Side-chain substitutions in a nanobody against a Trichoplax thioredoxin domain

The starting design is a nanobody modelled against thioredoxin domain-containing protein 17 from Trichoplax, possibly a single domain of the full protein. All structures are predicted, and every outcome comes from comparing computed interfaces, not from measurement.

Target: MARLAVVGLKELLQVIAENKSRYTTIFVKYYGDYDDHGLSWCPDCVKAEPIIDKIFSELKDNVLLVSCAVGDRPKWKDQENEFRKHEIIQLKSIPTLIEWGTVRYFT

Starting nanobody: QVQLVESGGGLVQAGGSLRLSCAASGFTIGLYPVAWYRQAPGKEREWVAAITISGEVTRYADSVKGRFTISRDNAKNTVYLQMNSLKPEDTAVYYCNVRTYTPDGSLYDYWGQGTQVTVSA

Here is the predicted structure of the unmutated complex.
């Protein structure tokens, strides 16, 4: 499987658009920004990271995981955060792992 | 017993290369983000580079970008710092650090002993 890391909504949408035809499946992992030590300010995101990594290490090359930073703690706690306000994403919590584009068609 | 042990330091001429290792024993380094710091004589310890748990994000201080590369090999329970195009200003003791949350949510830093890097003109 392939992995990409992006920061913010603009980069996320660009990467998905550039890769949508190359991969059968795109997953997005939303998480709180890393500090200079590479540690997310979000403890639940830290706990989830090795679990998500193990699951995705077993997937085929036609899968893309996009890791998307949604902001530092003040930015995430702001209800005007771009991921919370986005009409389709409407992110409620982090960490969140989703398959991009699967809403309503398969659930 | 939990240990972080840095190695690979030494004396090298300007323009040379060294690879530092940070080997963990008694715990799984792959569960934690890792950073390298350095401390030159008479100066405060400064951040150099970091790698996330997954290894998908790396970060570098401006003074080392393009010359240093951090990487991890979780199968060997080890993190590396490849240092190329070394300058006398890179002379320092280099430390690796693991940072994590304790169960009560507070931050915990664990440091290695350090390895000396000396870059001669």
């Amino acid at each position: 499987m392939a992995r990409l890391a992006v920061v913010g909504l603009k980069e996320l949408l660009q990467v998905i658009a550039e890769n949508k035809s190359r991969y059968t499946t795109i997953f997005v992992k939303y998480y709180g920004d890393y500090d200079d030590h590479g540690l997310s300010w979000c403890p639940d995101c830290v706990k989830a990271e090795p679990i998500i990594d193990k699951i995705f290490s077993e997937l085929k090359d036609n899968v893309l995981l996009v890791s998307c930073a949604v902001g530092d703690r003040p930015k995430w706690k702001d209800q005007e955060n771009e991921f919370r306000k986005h009409e389709i994403i409407q992110l409620k919590s982090i960490p969140t792992l989703i398959e991009w584009g699967t809403v309503r068609y398969f659930t | 017993q939990v240990q972080l042990v840095e190695s690979g330091g030494g004396l090298v001429q300007a323009g040379g290369s060294l690879r530092l290792s940070c080997a963990a024993s008694g715990f799984t380094i792959g569960l934690y983000p890792v950073a390298w710091y350095r401390q030159a004589p008479g100066k405060e310890r400064e951040w150099v580079a970091a790698i996330t748990i997954s290894g998908e994000v790396t970060r570098y201080a401006d003074s080392v970008k393009g010359r240093f590369t951090i990487s991890r090999d979780n199968a060997k329970n080890t993190v590396y710092l490849q240092m190329n195009s070394l300058k006398p200003e890179d002379t320092a003791v280099y430390y690796c650090n693991v940072r994590t949350y304790t169960p009560d949510g507070s931050l915990y830093d664990y440091w290695g002993q350090g390895t000396q890097v000396t870059v001669s003109a």

Numbering runs sequentially along each chain, not by an antibody scheme. The nanobody sits over a target loop spanning Tyr34 to Trp41 and the helix after it. Binder Ala35, Tyr37, Ala50, Asn97 and Arg99 surround target His37, while framework Trp47 meets target Asp36. CDR2 reaches target Tyr34, Glu49 and Pro50, with its Glu56 forming salt bridges to target Arg3 and Lys29. CDR3 lies where the loop enters the helix.

Each design carries substitutions in the nanobody and is compared with the parent sequence, meaning the best so far, initially the starting design.

1. Problem: What does Tyr101Arg do in CDR3? Solution: The design ranks lower. Tyr101 packs against target Leu39, Pro43 and Val46 and hydrogen-bonds to the backbone of target Ser40 and Trp41. Arginine gains packing on Trp41 but gives up that residue's hydrogen bond and the Val46 contact, while binder Ala35 leaves target His37. These losses may outweigh the gain.

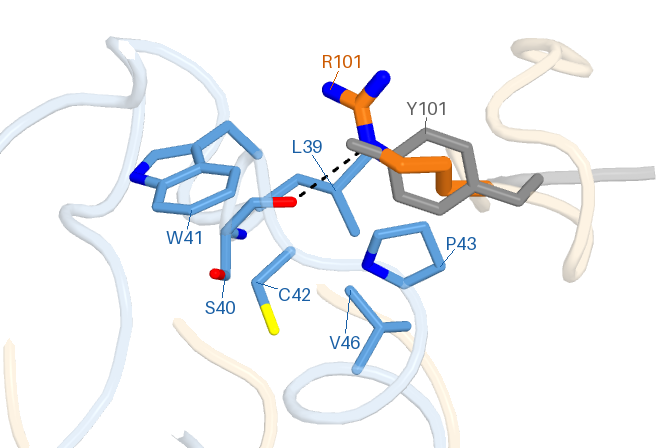
Tyr101Arg near target Leu39, Ser40, Trp41, Pro43 and Val46, with the old side chain gray, the new one orange and target residues blue. Throughout, dashed lines are the polar contacts of just the one model drawn; a bond that most other predictions lack is treated as absent in the text.

2. Problem: How does Ser54Asp + Asn97Leu + Thr100Ser fare? Solution: The modelled interface deteriorates sharply, leaving no reliable pose. Aspartate would put a negative charge beside target Glu49, the hydrogen-bond partner of Ser54, and leucine cannot reproduce the side-chain bonding of Asn97 to target His37. Thr100 only grazes target Leu39. No single cause is isolated.

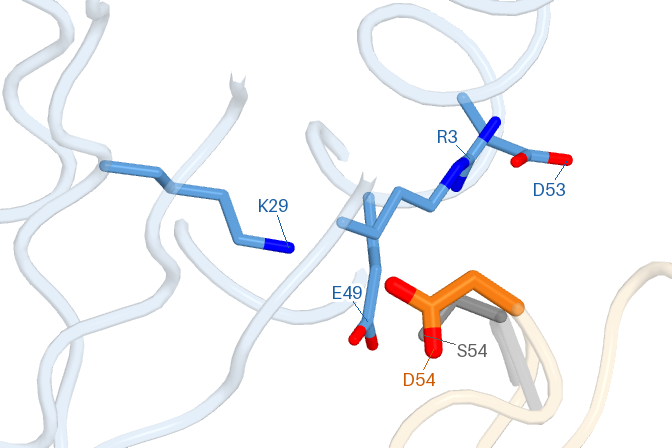
Ser54Asp with target Arg3, Lys29, Glu49 and Asp53.

3. Problem: What follows from Leu31His + Ile51Trp + Ser54Thr? Solution: It is a much poorer predicted binder, and its placement is uncertain. Leu31 rests on target Pro50, Ile51 skims target His37, and Ser54 bonds to target Glu49. Added polarity, bulk or branching at these respective sites could each be responsible.

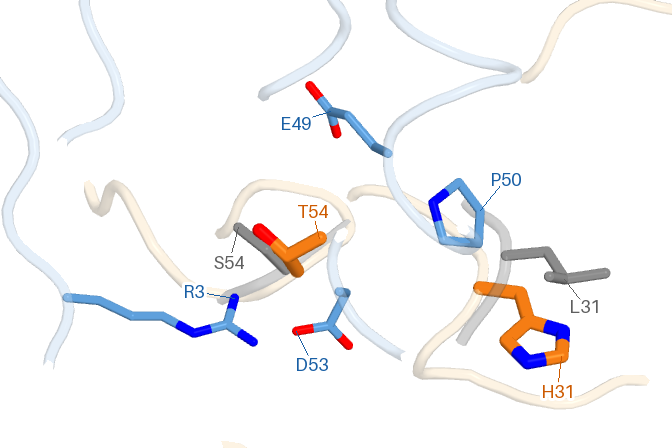
Ser54Thr and Leu31His beside target Glu49, Pro50 and Asp53.

4. Problem: What is the effect of Gly105Asp in CDR3? Solution: It is predicted to impair binding. Glycine has no lasting target contact, whereas aspartate packs against target Pro43 and forms a salt bridge with target Lys47. These gains do not explain the result; perhaps the loop needs glycine's backbone freedom.

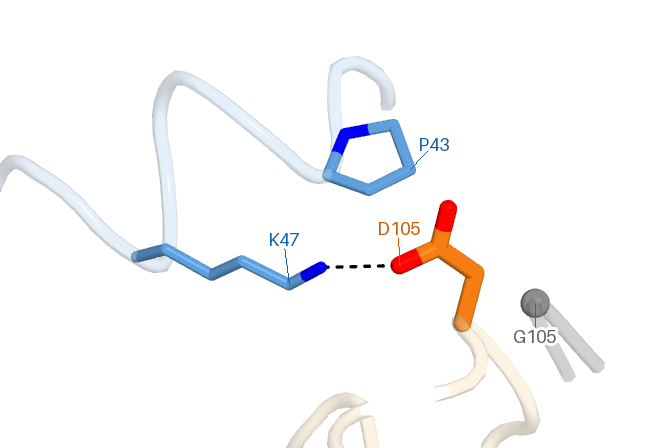
Gly105Asp near target Pro43 and Lys47.

5. Problem: Where does Ile53Tyr + Thr100Trp + Leu107Tyr rank? Solution: It ranks far lower, without a dependable binding mode. Ile53 lies against target Glu49 and Pro50, while Thr100 and Leu107 brush target Leu39. The aromatic rings may crowd the interface or reshape CDR3, but their effects cannot be separated.

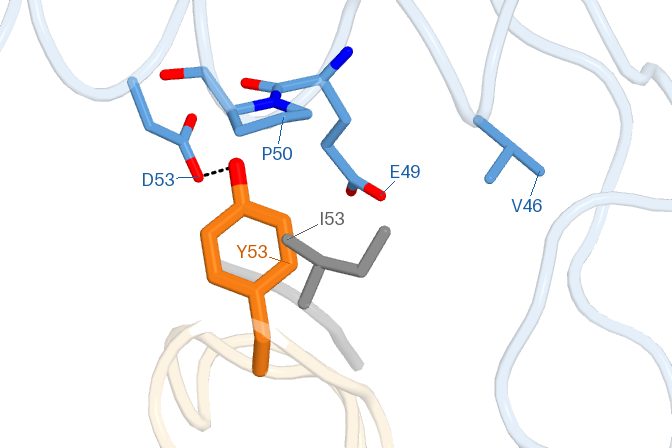
Ile53Tyr facing target Val46, Glu49, Pro50 and Asp53.

6. Problem: How does the interface respond to Thr52Asp + Ser54Gly + Thr100Ile? Solution: It deteriorates greatly in the model, and no clear pose emerges. Aspartate brings charge to where Thr52 packs against target Tyr34 and Gly38, and glycine removes the hydroxyl that bonds to target Glu49. Either could be costly, as could the change at the peripheral Thr100.

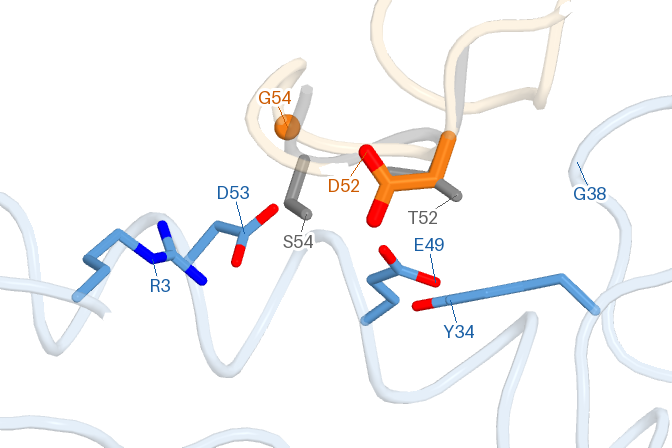
Thr52Asp and Ser54Gly, overlaid on the parent's pose, near target Tyr34, Gly38 and Glu49.

7. Problem: What happens with Arg99Leu in CDR3? Solution: Predicted binding is severely impaired. Arg99 hydrogen-bonds to target His37 and lies along both it and target Leu39; with leucine, the nanobody cannot be placed reliably. Hydrophobicity alone apparently cannot replace arginine's reach and charged tip.

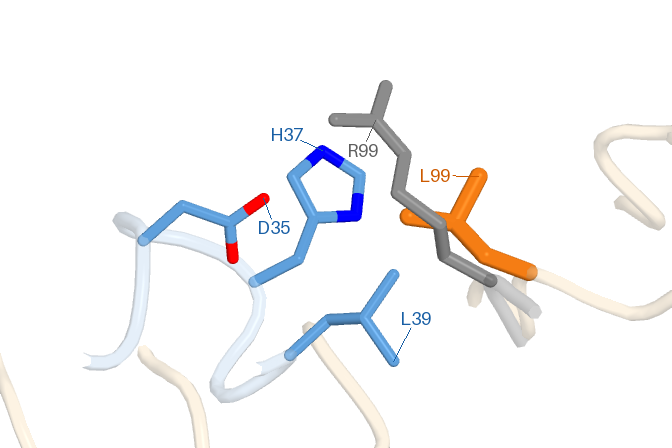
Arg99Leu, overlaid on the parent's pose, beside target Asp35, His37 and Leu39.

8. Problem: How does Tyr101Ala compare with the parent sequence? Solution: It ranks much lower, and the pose becomes doubtful. A methyl group can neither cover target Leu39, Pro43 and Val46 nor bond to the nearby target backbone, so this site probably needs a long side chain.

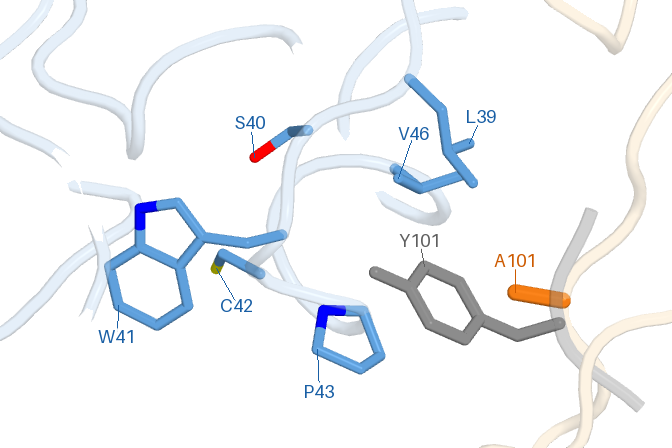
Tyr101Ala, overlaid on the parent's pose, opposite target Leu39, Ser40, Trp41, Pro43 and Val46.

9. Problem: What does Leu107Asn do in CDR3? Solution: It gives a far poorer predicted binder with no settled orientation. The faint contact between Leu107 and target Leu39 hardly accounts for this. Leucine may instead support the shape of CDR3 in a way that polar asparagine cannot.

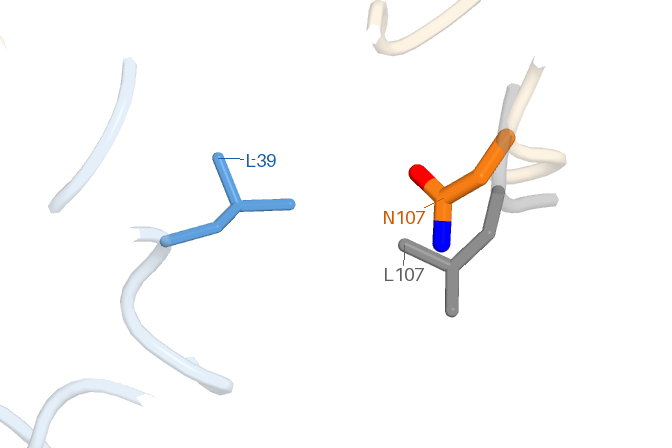
Leu107Asn next to target Leu39.

10. Problem: What comes of Pro33Ser + Ser54Tyr + Asn97His? Solution: The modelled interface deteriorates badly, and docking is uncertain. Serine adds polarity where Pro33 meets target Gly38 and Leu39. The other substitutions put rings in place of compact groups that bond to target Glu49 and His37. Crowding is plausible, though no one substitution can be blamed.

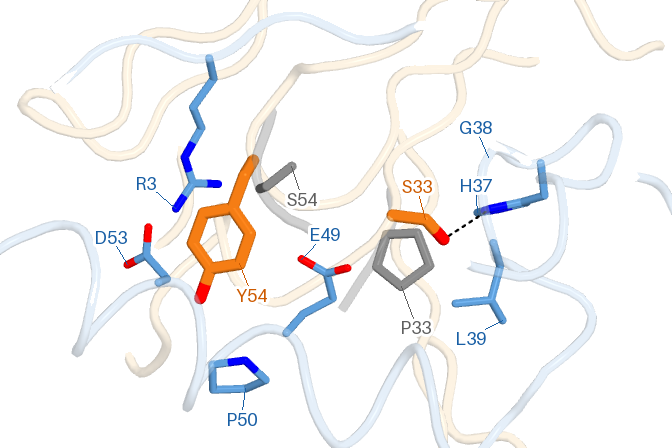
Pro33Ser and Ser54Tyr with target Gly38, Leu39, Glu49 and Asp53.

11. Problem: How does Arg99Glu affect the design? Solution: It ranks far lower, with no trustworthy pose. Glutamate shortens the side chain lying on target His37 and Leu39 and reverses its charge near acidic target Asp35. Since neutral leucine fares badly too, repulsion is unlikely to be the whole reason.

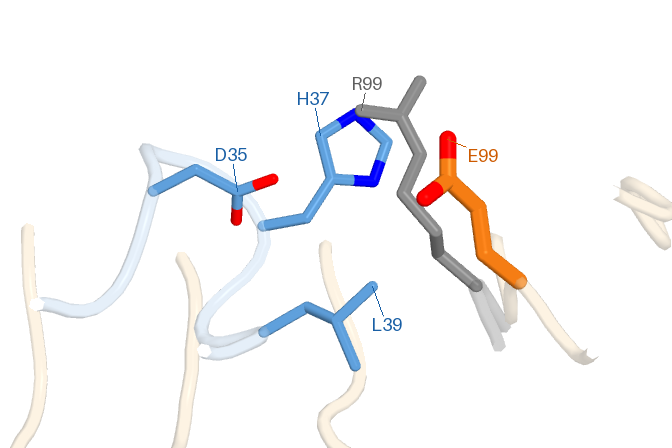
Arg99Glu, overlaid on the parent's pose, near target Asp35, His37 and Leu39.

12. Problem: What results from Arg59Thr + Arg99Ile + Tyr101Leu? Solution: The combination is predicted to impair binding heavily, and the complex is poorly defined. It shortens side chains that pack and hydrogen-bond along the target loop, at Tyr34, His37 and Leu39 to Trp41 respectively. Earlier single substitutions make positions 99 and 101 suspects, without settling the role of Thr59.

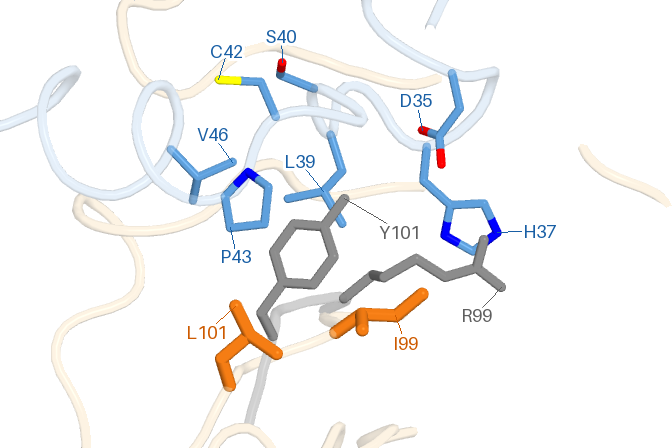
Tyr101Leu and Arg99Ile, overlaid on the parent's pose, with target His37, Leu39, Ser40 and Pro43.

13. Problem: Where does Pro33Tyr + Ile53Leu + Tyr101Ser stand? Solution: It ranks far below the parent sequence and lacks a credible pose. Tyrosine adds bulk against target Gly38 and Leu39, and leucine alters the shape facing target Glu49 and Pro50. Serine, like alanine, is probably too short at 101, although the design does not isolate it.

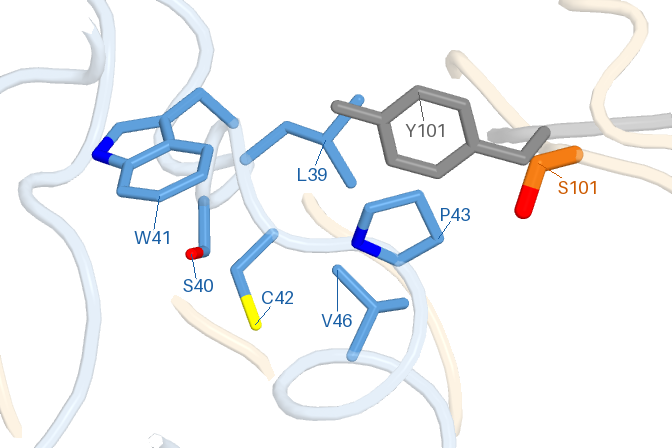
Tyr101Ser, overlaid on the parent's pose, near target Leu39, Ser40, Trp41, Pro43 and Val46.

14. Problem: What is the effect of Pro33Ala in CDR1? Solution: The modelled interface improves. Alanine keeps proline's packing against target Gly38 and Leu39, while binder Arg99 loses its hydrogen bond to target His37. The contacts do not explain the gain; a smaller, less constrained residue may let the surfaces settle together. This design becomes the parent sequence.

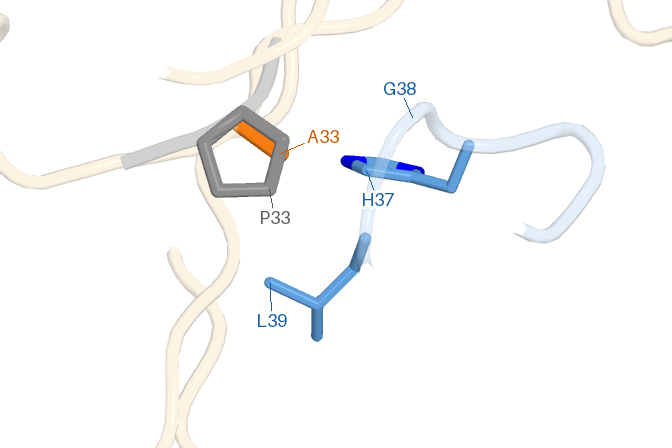
Pro33Ala against target His37, Gly38 and Leu39.

15. Problem: How does Leu31Asn fare in CDR1? Solution: It is a poorer predicted binder. Leucine packs against target Pro50, which asparagine scarcely reaches. Binder Arg59 gains a salt bridge to target Asp33 and packing on target Tyr34, and binder Arg99 bonds to target His37 again, but these apparently do not offset the lost nonpolar contact.

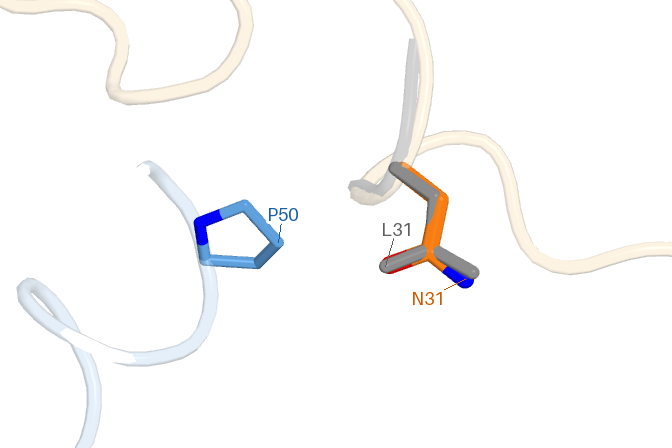
Leu31Asn beside target Pro50.

16. Problem: What does Ala33Leu do? Solution: The design ranks much lower and has no well-defined pose. Alanine fits against target Gly38 and Leu39, where the gap is probably too narrow for leucine's branched side chain.

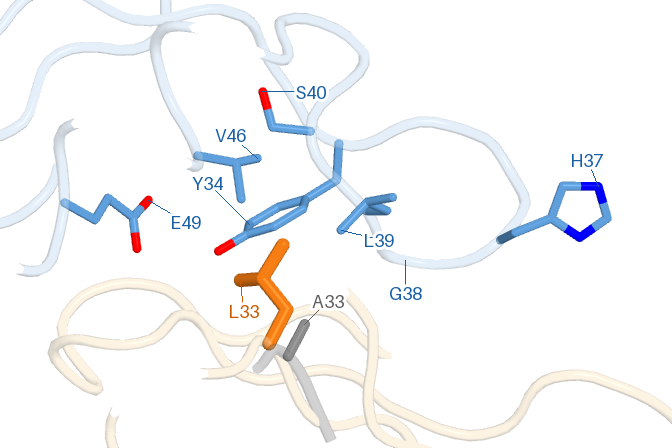
Ala33Leu near target Tyr34, His37, Gly38 and Leu39.

17. Problem: What happens when Tyr101Arg is made with Ala33 present? Solution: It is predicted to improve binding. Arginine retains tyrosine's packing on target Pro43 and Val46, trades target Leu39 for Trp41, and adds hydrogen bonds to the backbone of target Ser40 and Trp41. Binder Ile53 gains packing on Val46 and a backbone hydrogen bond to target Glu49, and binder Ser54 meets target Asp53. Binder Trp47 loses packing on target Asp36, and binder Arg59 its bond to target Tyr34. Only position 33 distinguishes this from design 1, so alanine may permit a seating that suits arginine. The parent sequence now carries both.

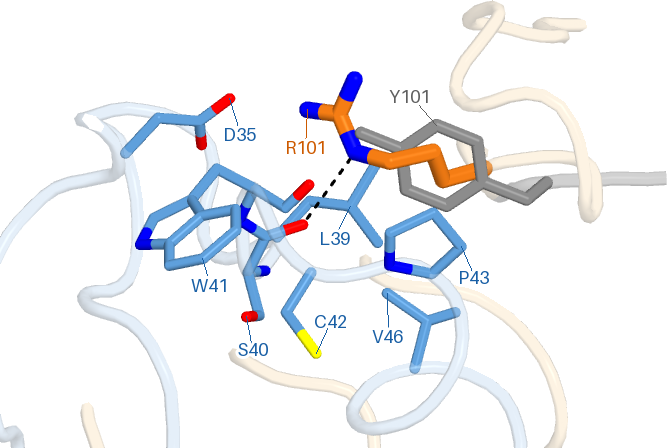
Tyr101Arg with target Leu39, Ser40, Trp41, Pro43 and Val46.

18. Problem: How does Ala50Gly + Arg59Thr + Pro103Gln compare? Solution: It is a better predicted binder. Thr59 hydrogen-bonds to the backbone of target Asp36, where arginine only packs, and Gln103 bonds to target Asp44, where proline merely grazes target Pro43. Gly50 gives up alanine's packing on target His37. Binder Trp47 regains packing on Asp36, while binder Arg101 leaves target Val46. The new hydrogen bonds may drive the gain, but none is tested alone. All three substitutions join the parent sequence.

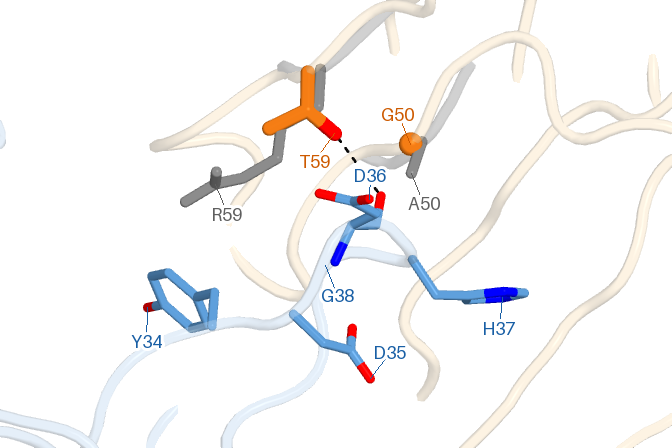
Arg59Thr and Ala50Gly beside target Tyr34, Asp36 and His37.

19. Problem: What follows from Leu31Phe? Solution: The ranking is essentially unchanged. Both residues pack against target Pro50, suggesting that a nonpolar surface matters more here than its exact shape. The parent sequence keeps leucine.

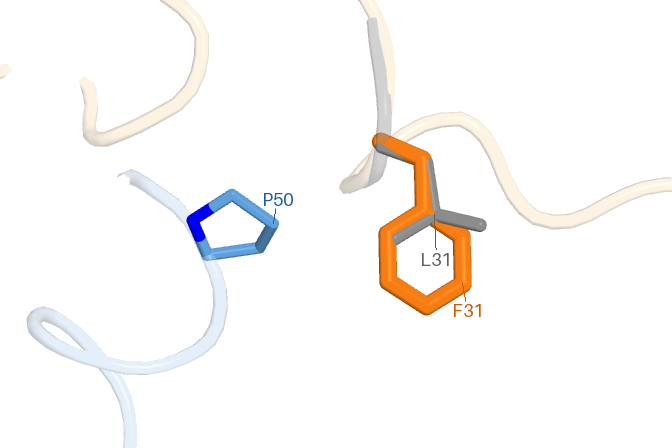
Leu31Phe next to target Pro50.

The best overall is design 18, carrying Pro33Ala + Ala50Gly + Arg59Thr + Tyr101Arg + Pro103Gln. It ranks far above the starting design, and its interface is predicted with confidence.

Final nanobody: QVQLVESGGGLVQAGGSLRLSCAASGFTIGLYAVAWYRQAPGKEREWVAGITISGEVTTYADSVKGRFTISRDNAKNTVYLQMNSLKPEDTAVYYCNVRTRTQDGSLYDYWGQGTQVTVSA

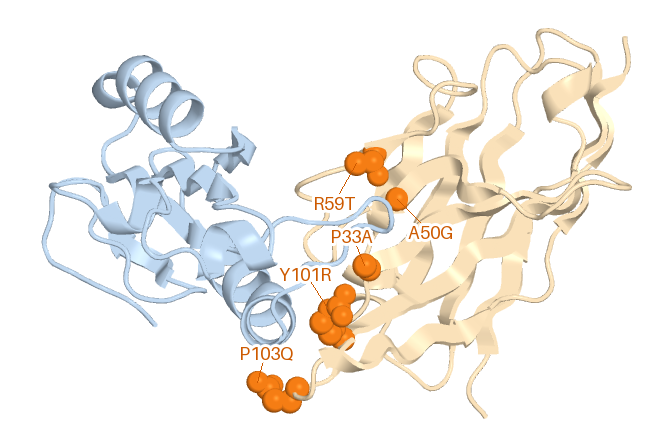
The whole final complex, with the target pale blue, the binder pale orange and side chains that differ from the start as orange spheres.

The predictions favor a binder that encloses target His37 with Ala35, Tyr37, Asn97 and Arg99, and places small Ala33 against target Gly38 and Leu39. Position 101 seems to need a long side chain able to pack near target Pro43 and reach the loop backbone, with arginine preferred only alongside Ala33. Target Pro50 suits leucine or phenylalanine at binder position 31.

Around this core, the favored design bonds Trp47 and Thr59 to the target Asp36 backbone, Ser54 to target Glu49, and Gln103 to target Asp44. It also keeps Ile53 against the target helix and Glu56 paired with target Lys29, though none of these positions is tested singly. The predictions argue against bulk at binder position 33, shortening Arg99 or residue 101, asparagine at 31 or 107, and aspartate at 105, even though it makes a salt bridge.